Client: How does a small protein grip a surface that mixes positive charges, small polar groups and hydrophobic patches? That is the problem at this site on an ArsR-family DNA-binding transcriptional regulator from Aeromonadales.

Target: MSENAIDLTPEEIDAIKSQMIASDDALVMSEFFKALSDPTRLNMVHALLLHKWLCVSDIASLVELSKSAVSHQLAYMRINKLVRVKREGRKVFYALNDSHVESVFALALSHIKE

Starting minibinder: QADEFTADDAIDIIEDLADLYKDDPKFAAFAKKAIKRIKSSDLDDDELFDIIFELADDWAESQ

This is the structural model for those sequences.
């Protein structure tokens, strides 16, 4: 049996359209991907994936940036819900916000290594 | 001298974030509060990092 690609019927178009992403969801997803679309932030995400709960100084050493640059990026990443914080005594430690952030990064990394 | 982090550095970060969200008066209010805390106290690096992150957290949760 041979399967050939053919043009969709109007009925098939309508069925697909009824299941497409809503405009508001597409905008939110776009902002999520924009937050990840920076090599500096990707290096920081990778560091936090490899070791949960890092302070600013250790992140700065790992990604070879100033504490000021790292703190700025962490604030921006928090605004976009990429990271969360834990306080231990006087120190503040950061991790990826949840397993979805981890999974998206890991999948993207796996994809580019194919 | 190693990588120093000062109250002025923290204020610069907050002002950069405020410029990024400059059309939102709620962000400006959060930023002003954070800057006032920094200027009114003698804070170490970790306290400054926490204030910056708390501003971002408050903003994120208000959306």
């Amino acid at each position: 049996m041979s399967e050939n690609a053919i043009d969709l019927t109007p009925e098939e178009i309508d069925a697909i359209k009824s299941q497409m992403i809503a405009s508001d969801d597409a905008l939110v997803m776009s902002e999520f991907f924009k937050a990840l679309s920076d090599p500096t932030r990707l290096n920081m995400v990778h560091a936090l994936l490899l070791h949960k709960w890092l302070c600013v100084s250790d992140i700065a050493s790992l990604v070879e940036l100033s504490k000021s640059a790292v703190s700025h990026q962490l604030a921006y990443m928090r605004i976009n819900k990429l990271v969360r914080v834990k306080r231990e005594g006087r120190k503040v430690f950061y991790a990826l916000n949840d397993s979805h952030v981890e999974s998206v990064f890991a999948l993207a990394l796996s994809h580019i290594k194919e | 001298q190693a990588d120093e982090f000062t109250a002025d550095d923290a204020i610069d970060i907050i002002e950069d974030l405020a410029d990024l969200y400059k059309d939102d008066p709620k962000f400006a209010a959060f930023a002003k509060k954070a800057i006032k805390r920094i200027k009114s106290s003698d804070l170490d690096d970790d306290e400054l990092f926490d204030i910056i992150f708390e501003l971002a957290d408050d903003w994120a949760e208000s959306q």

Consultant: It has to pair charges while fitting nonpolar groups between them. The binder's third helix and the loop before it offer carboxylates to the target's arginines and lysines, while its first helix lies along a target helix. Nothing here is measured: structures and binding effects are all model predictions. Each trial alters the binder and is compared with the baseline, the best design so far.

Client: Would Phe27Met help or hurt the interaction with the target?

Consultant: Neither, really, in the prediction. Both side chains, on the binder's second helix, only graze target Ile79, so little seems at stake. The baseline stays.

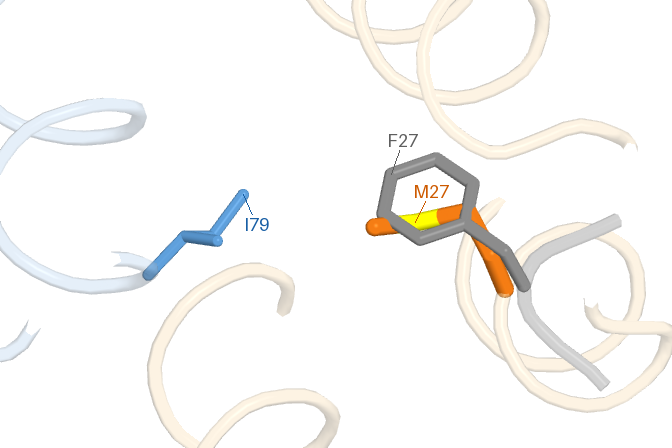
Phe27Met near target Ile79, with the old side chain gray, the new one orange and target residues blue. These views use one predicted model apiece and draw its polar contacts as dashes; only those that persist from model to model count as bonds in the text.

Client: Gain, loss or no change from Phe5Trp, Asp16Asn and Tyr21Glu?

Consultant: A large predicted loss. Loop residue Phe5 rests on target Lys67 and Ser68; in the first helix, Asp16 brushes target His72 and Tyr21 covers target Ile79. The variant has no reliable pose. Extra bulk at 5 or charge beside Ile79 could be responsible.

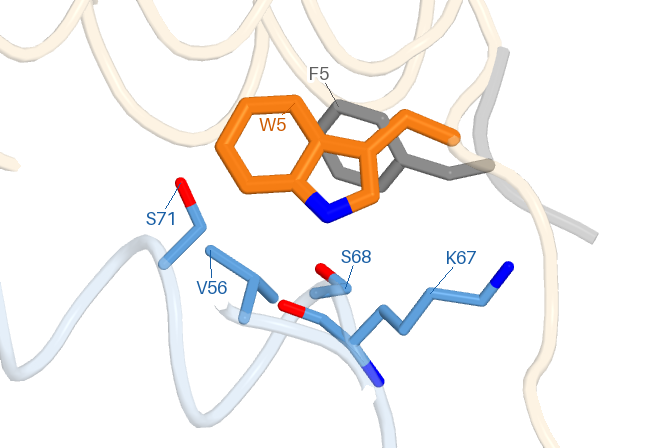
Phe5Trp overlaid on the baseline pose, with target Val56, Lys67, Ser68 and Ser71.

Client: Is the Phe49Lys variant predicted to bind weaker than the baseline, or stronger?

Consultant: Much weaker, the prediction says, with no dependable placement. Phe49, on the third helix, fits against target Val56, Lys67 and Ser71. Lysine presumably forfeits that aromatic packing while bringing positive charge to an already positive patch.

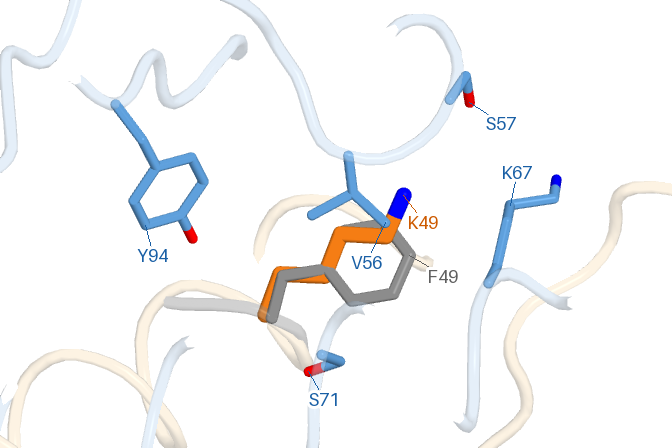
Phe49Lys overlaid on the baseline pose, with target Val56, Lys67 and Ser71.

Client: Do Ile13Leu, Asp44Glu and Asp46Gln help or hurt?

Consultant: They are predicted to hurt badly. Ile13, on the first helix, meets target Ser68 and His72, loop residue Asp44 pairs with target Arg90, and Asp46 touches target Lys91. The changes look mild, shifting a branch, lengthening an acid and removing a charge, but together they leave the pose uncertain.

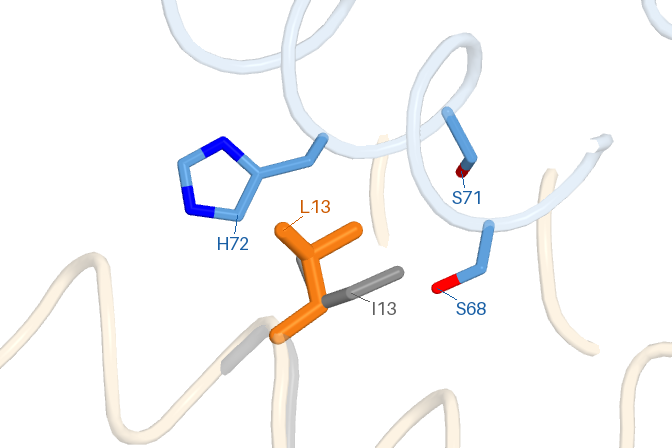
Ile13Leu overlaid on the baseline pose, with target Ser68, Ser71 and His72.

Client: Gain or loss from Ala56Trp, Asp57Ala and Ala60Asp, along the third helix?

Consultant: A large computed loss. Trp56 meets the same target residues as alanine: Ala75, Arg78 and Ile79. Ala57 gives up the salt bridge to target Arg78, and Asp60 forms one instead of packing on Ile79. Binder Phe49 also leaves target Lys67, so the bulky indole may be shifting the fit.

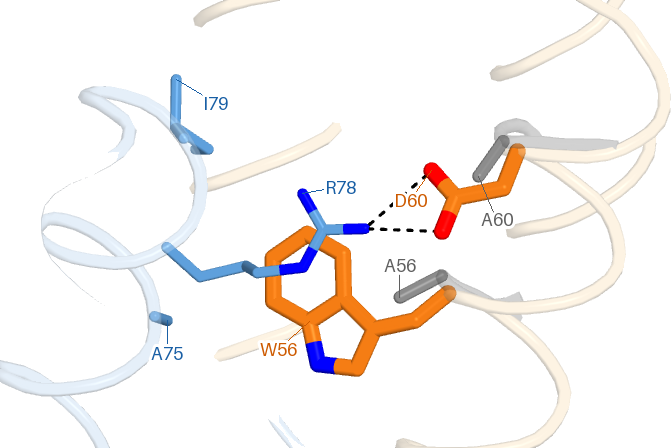
Ala56Trp and Ala60Asp by target Ala75, Arg78 and Ile79, with the old binder overlaid on the new pose.

Client: Is predicted binding weaker or stronger with Phe5Tyr, Phe27Leu and Asp44Pro?

Consultant: Far weaker, most likely, and no modelled pose is convincing. Tyrosine adds a hydroxyl to the ring beside target Lys67 and Ser68, while proline removes the charge facing target Arg90 and constrains the loop. Either seems likelier to matter than peripheral Leu27, but none is isolated.

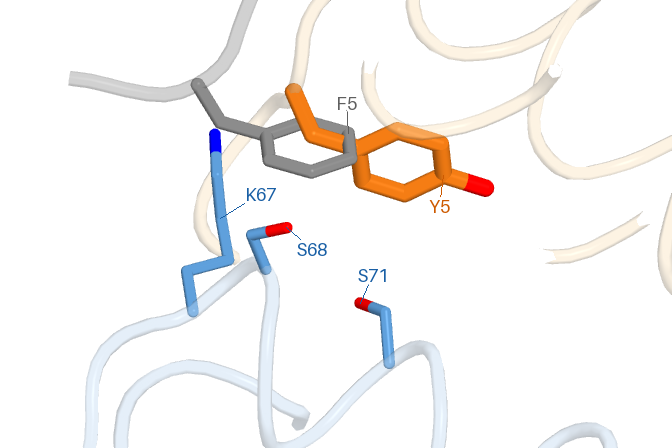
Phe5Tyr with target Lys67, Ser68 and Ser71.

Client: Would Asp57Glu help or hurt?

Consultant: Help, the prediction says. Aspartate packs and pairs with target Arg78; glutamate still lies against Arg78 but forms its salt bridge with target Arg87. The extra methylene probably gives the charge a more useful reach between these arginines. This becomes the baseline.

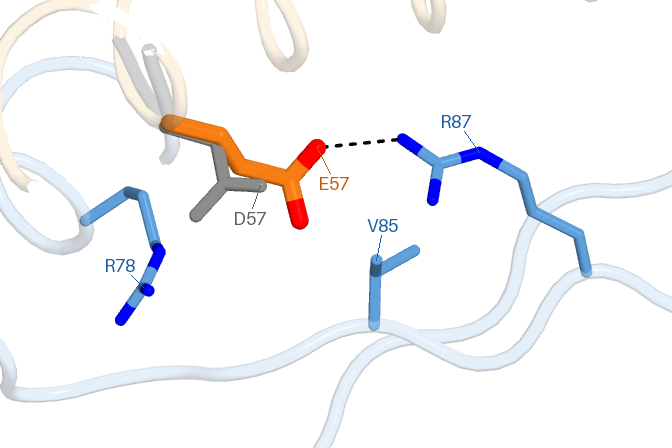
Asp57Glu with target Arg78, Val85 and Arg87.

Client: Gain, loss or no change from Phe53Tyr?

Consultant: No real change is predicted. This third-helix ring keeps most of its packing, including target Leu74, Arg78, Val85 and Tyr94, and adds a hydrogen bond to the backbone of target Val83. That bond may merely repay the cost of stripping water from the hydroxyl. Phe53 stays.

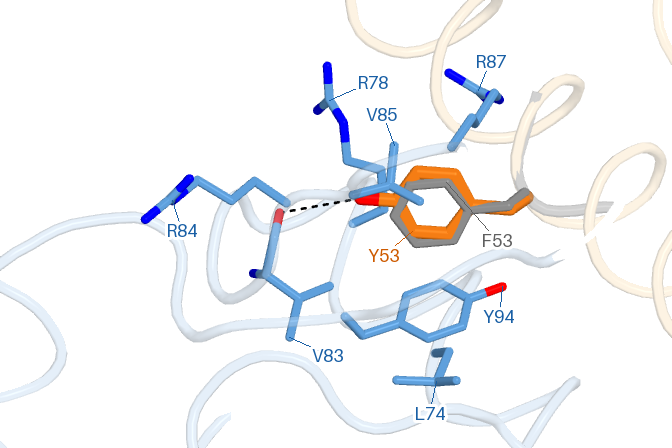
Phe53Tyr with target Leu74, Arg78, Val83, Val85 and Tyr94.

Client: Is the variant with Phe49Tyr, Asp50Glu and Glu57Phe expected to bind weaker or stronger?

Consultant: Weaker, as modelled. Tyr49 keeps target Val56 and Ser71 but loses Lys67, as does binder Asp45. Glu50 still pairs with target Arg87 but leaves Val92. Phe57 rests on target Arg78 and cannot form a salt bridge. The lost charge pairing plausibly contributes.

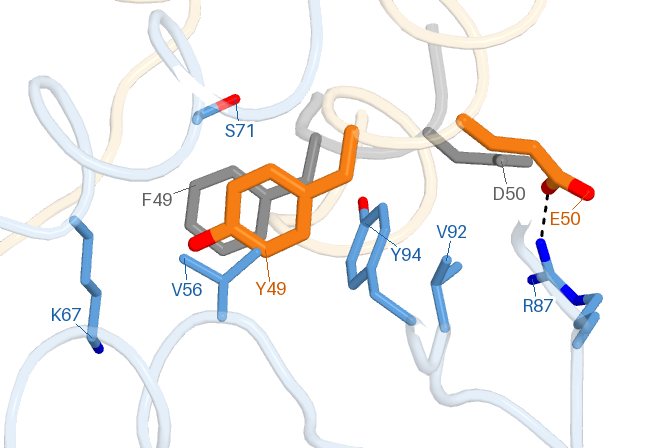
Phe49Tyr and Asp50Glu with target Val56, Lys67, Ser71, Arg87 and Val92.

Client: Help or harm from Asp3Val, Leu20Val and Tyr21Ser?

Consultant: Considerable predicted harm. Asp3, in the opening loop, touches target Ser66 and hydrogen-bonds to the backbone of target Lys67; Leu20 and Tyr21 cover target Tyr76 and Ile79. None of the replacements holds a steady contact. Valine cannot supply that side-chain hydrogen bond, and the shorter helix residues probably fall short.

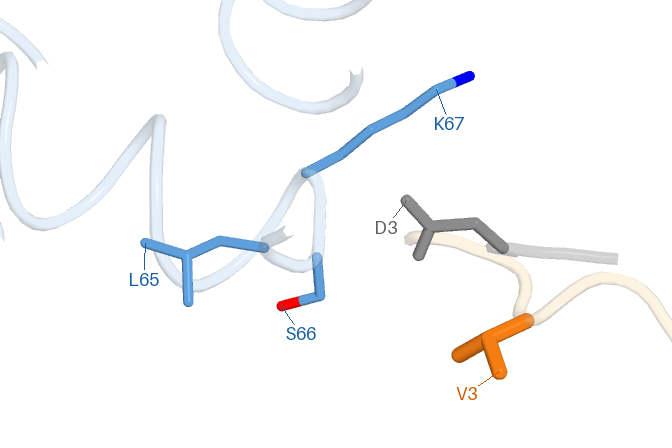
Asp3Val with target Leu65, Ser66 and Lys67.

Client: Gain or loss from Asp3Glu, Leu20Arg and Asp46Ser?

Consultant: A large predicted loss, with no trustworthy pose. Glu3 lengthens the acid facing the backbone of target Lys67, Arg20 puts charge where leucine meets target Tyr76, and Ser46 cannot keep the baseline's salt bridge to target Lys91. Their effects cannot be separated.

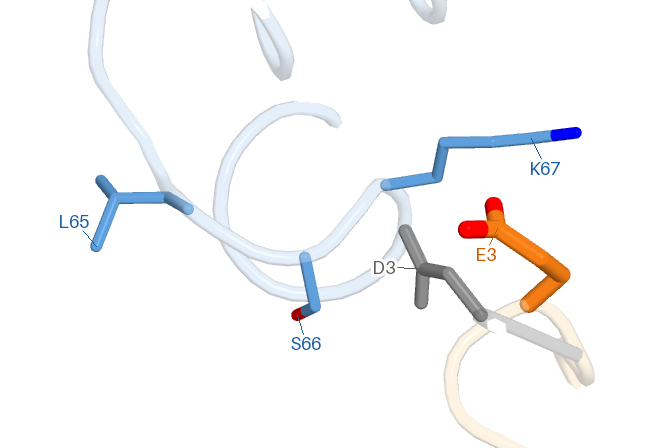
Asp3Glu with target Leu65, Ser66 and Lys67.

Client: Is computed binding weaker or stronger with Asp3Ala, Phe5Ile and Leu17Phe?

Consultant: Much weaker in the prediction, and the binder sits differently. Positions 3 and 5 leave target Lys67 for target Tyr76 and Ile79, respectively. Position 17, in the first helix, goes from skimming target His72, Ala75 and Ile79 to touching Val92. Perhaps the original loop helps set the orientation.

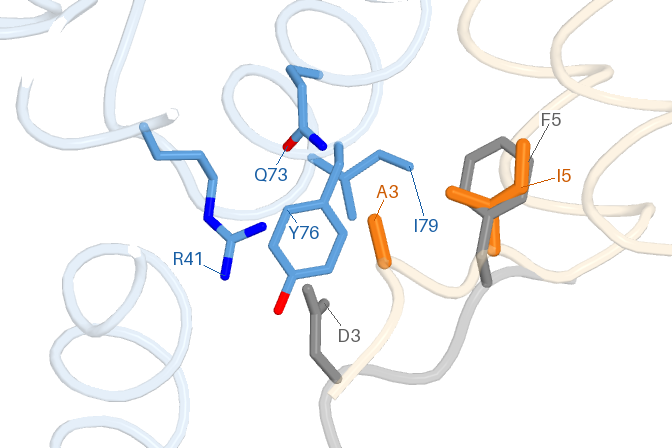
Asp3Ala and Phe5Ile by target Tyr76 and Ile79, with the old binder overlaid on the new pose.

Client: Does Ile13Glu help or hurt?

Consultant: It is expected to hurt greatly, leaving the pose unresolved. Isoleucine lies against target Ser68 and His72. Although those neighbors are polar, a carboxylate there probably sheds water without finding adequate partners.

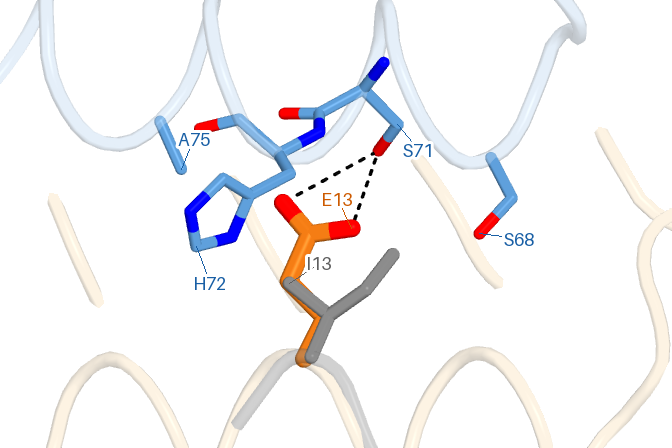
Ile13Glu with target Ser68, Ser71, His72 and Ala75.

Client: Gain, loss or no change from Ile13Met?

Consultant: A large predicted loss, again without a credible pose. Methionine is nonpolar but longer and unbranched, so hydrophobicity alone seems insufficient against target Ser68 and His72. Shape probably matters too.

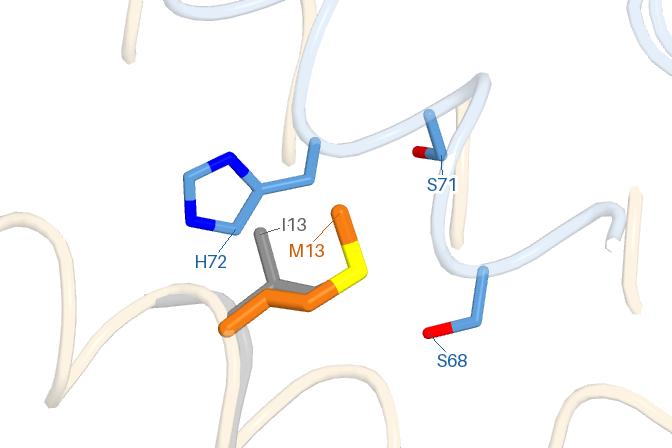
Ile13Met overlaid on the baseline pose, with target Ser68, Ser71 and His72.

Client: Is the variant with Ile13Val, Ala56Val and Ala60Leu predicted to bind weaker or stronger?

Consultant: Stronger, as computed. Val13 keeps target Ser68 and His72, and binder Val56 keeps target Ala75, Arg78 and Ile79. Leu60 packs against Arg78 and Ile79, which alanine only skims in the baseline. Binder Leu17 settles onto target His72 and Ala75, and Asp46 pairs with target Arg90, though Phe53 leaves target Leu74 and Arg78. A snugger fit along the target helix may explain it, with no single substitution taking the credit. All three join the baseline.

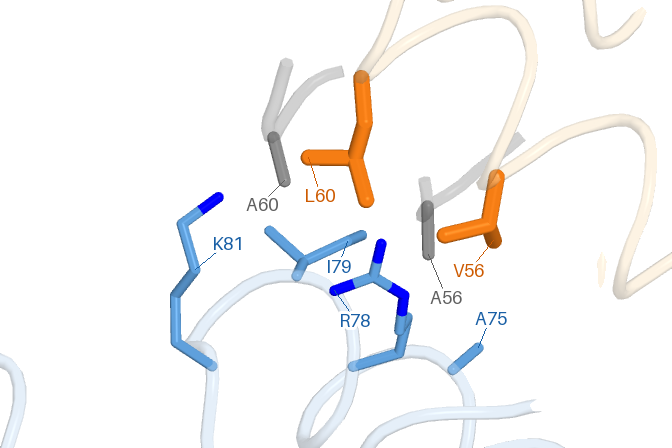
Ala56Val and Ala60Leu with target Ala75, Arg78, Ile79 and Lys81.

Client: Would Leu17Phe alone help or hurt?

Consultant: Neither, really, as modelled. The ring keeps target His72 and Ala75 and adds Tyr76 and Ile79, but binder Leu20 loses Tyr76 and Val13 loses target Ser68. It seems to redistribute the packing more than improve it. Leu17 stays.

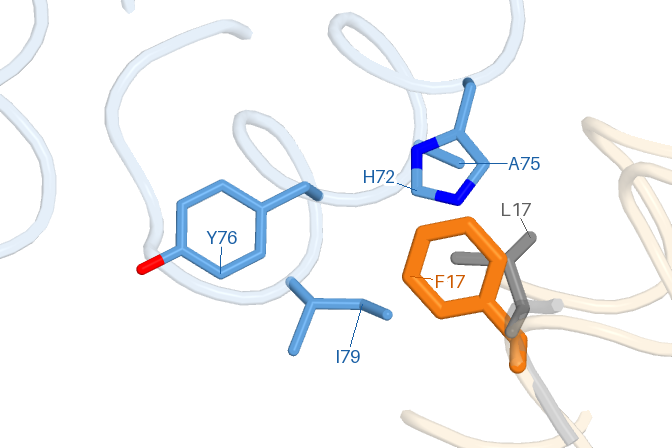
Leu17Phe with target His72, Ala75, Tyr76 and Ile79.

Client: Gain or loss from Leu17Ile, Phe49Ser and Glu54Pro?

Consultant: A large computed loss, with no settled pose. Ile17 moves a branch beside target His72 and Ala75, and Ser49 removes the ring against target Val56. Pro54 removes a salt bridge to target Arg87 and may kink the third helix. Any of them could contribute.

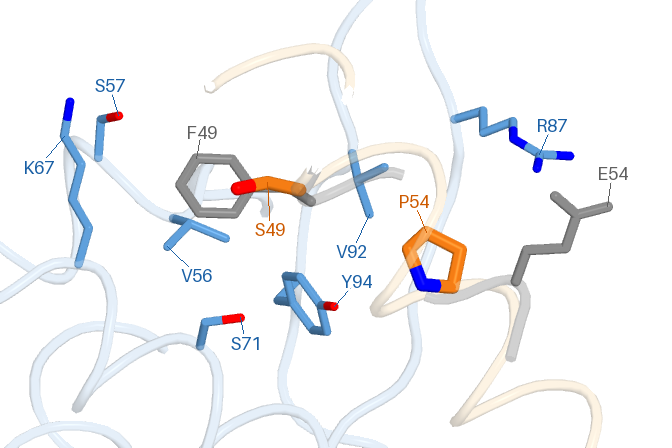
Phe49Ser and Glu54Pro overlaid on the baseline pose, with target Val56, Lys67, Ser71 and Arg87.

Client: Is binding expected to be weaker or stronger with Asp45Trp?

Consultant: Much weaker, by the prediction. Aspartate, at the start of the third helix, pairs with target Lys67; tryptophan merely brushes target Ser57 and Lys91. Binder Asp3 also loses its hydrogen bond to the Lys67 backbone. The charge pair apparently steadies this end of the interface.

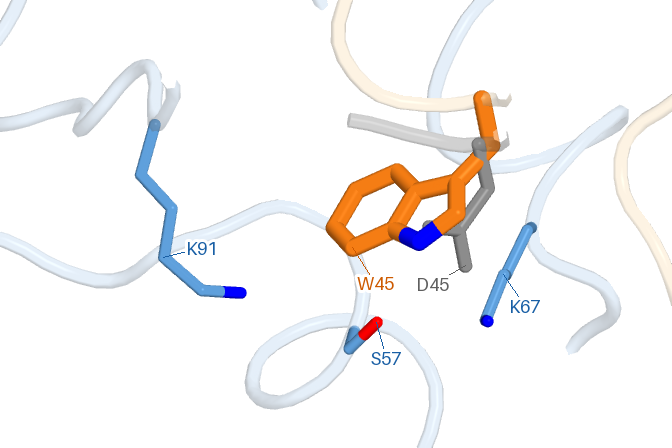
Asp45Trp with target Ser57, Lys67 and Lys91.

Client: Do Tyr21Gln, Glu47Leu and Glu57Asp help or hurt?

Consultant: They are predicted to hurt badly. Gln21 hardly reaches target Ile79, which tyrosine covers. Leu47, on the third helix, packs against target Arg90, which glutamate only grazes, while binder Asp46 loses its salt bridge there. Glu57, in this baseline, pairs with target Arg78 and touches Val85; Asp57 pairs with both Arg78 and Arg87. Lost packing may outweigh that, but the contacts do not single out a cause.

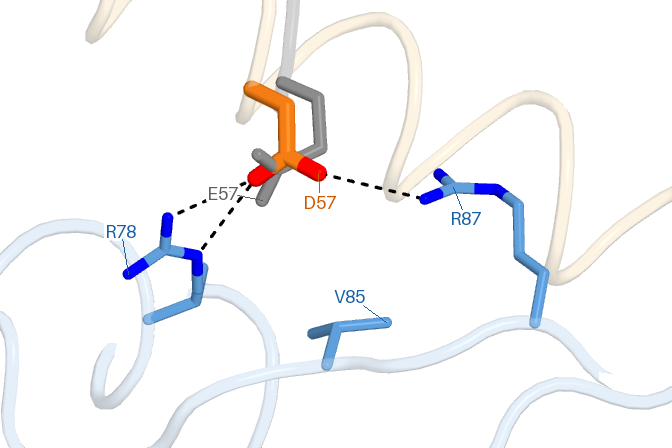
Glu57Asp with target Arg78, Val85 and Arg87.

Client: Which design comes out best?

Consultant: The one carrying Ile13Val, Ala56Val, Asp57Glu and Ala60Leu. It is predicted to bind better than the start, and its modelled interface is confident.

Final binder: QADEFTADDAIDVIEDLADLYKDDPKFAAFAKKAIKRIKSSDLDDDELFDIIFELVEDWLESQ

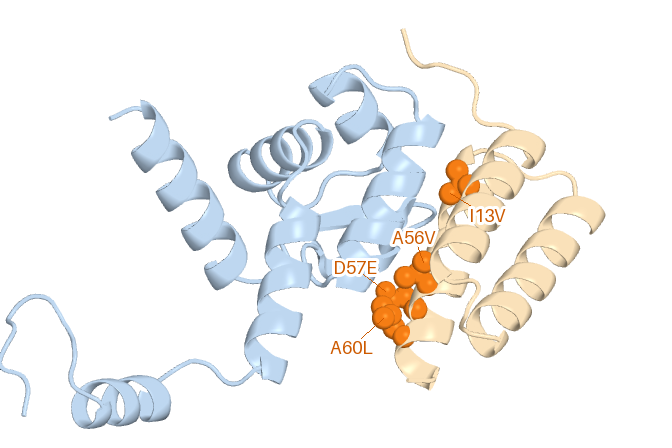
The final complex, target pale blue and binder pale orange, with side chains that differ from the start as orange spheres.

Client: What does this target want from a binder?

Consultant: The predictions favor well-fitted hydrophobic side chains bordered by acids. Binder Phe49 lies against target Val56, Lys67 and Ser71, and an aromatic at 53, phenylalanine or tyrosine, covers the strand around target Val85. Position 13 appears to need a compact, beta-branched residue, while 17 accepts leucine or phenylalanine. Binder Leu20 covers target Tyr76, and binder Tyr21, Val56, Trp59 and Leu60 gather around target Ile79.

For charge, they favor binder Asp45 facing target Lys67, acids at 44 and 46 near target Arg90 and Lys91, acids at 50 and 54 toward target Arg87, and glutamate over aspartate at 57. Binder Asp3 and Phe5 seem worth keeping beside target Lys67, although they are only ever changed alongside other residues.

The clearest things to avoid are lysine at 49, glutamate or methionine at 13, and tryptophan at 45. Grouped substitutions also cast doubt on great bulk at 56, small or polar residues at 20 and 21, and proline within the third helix.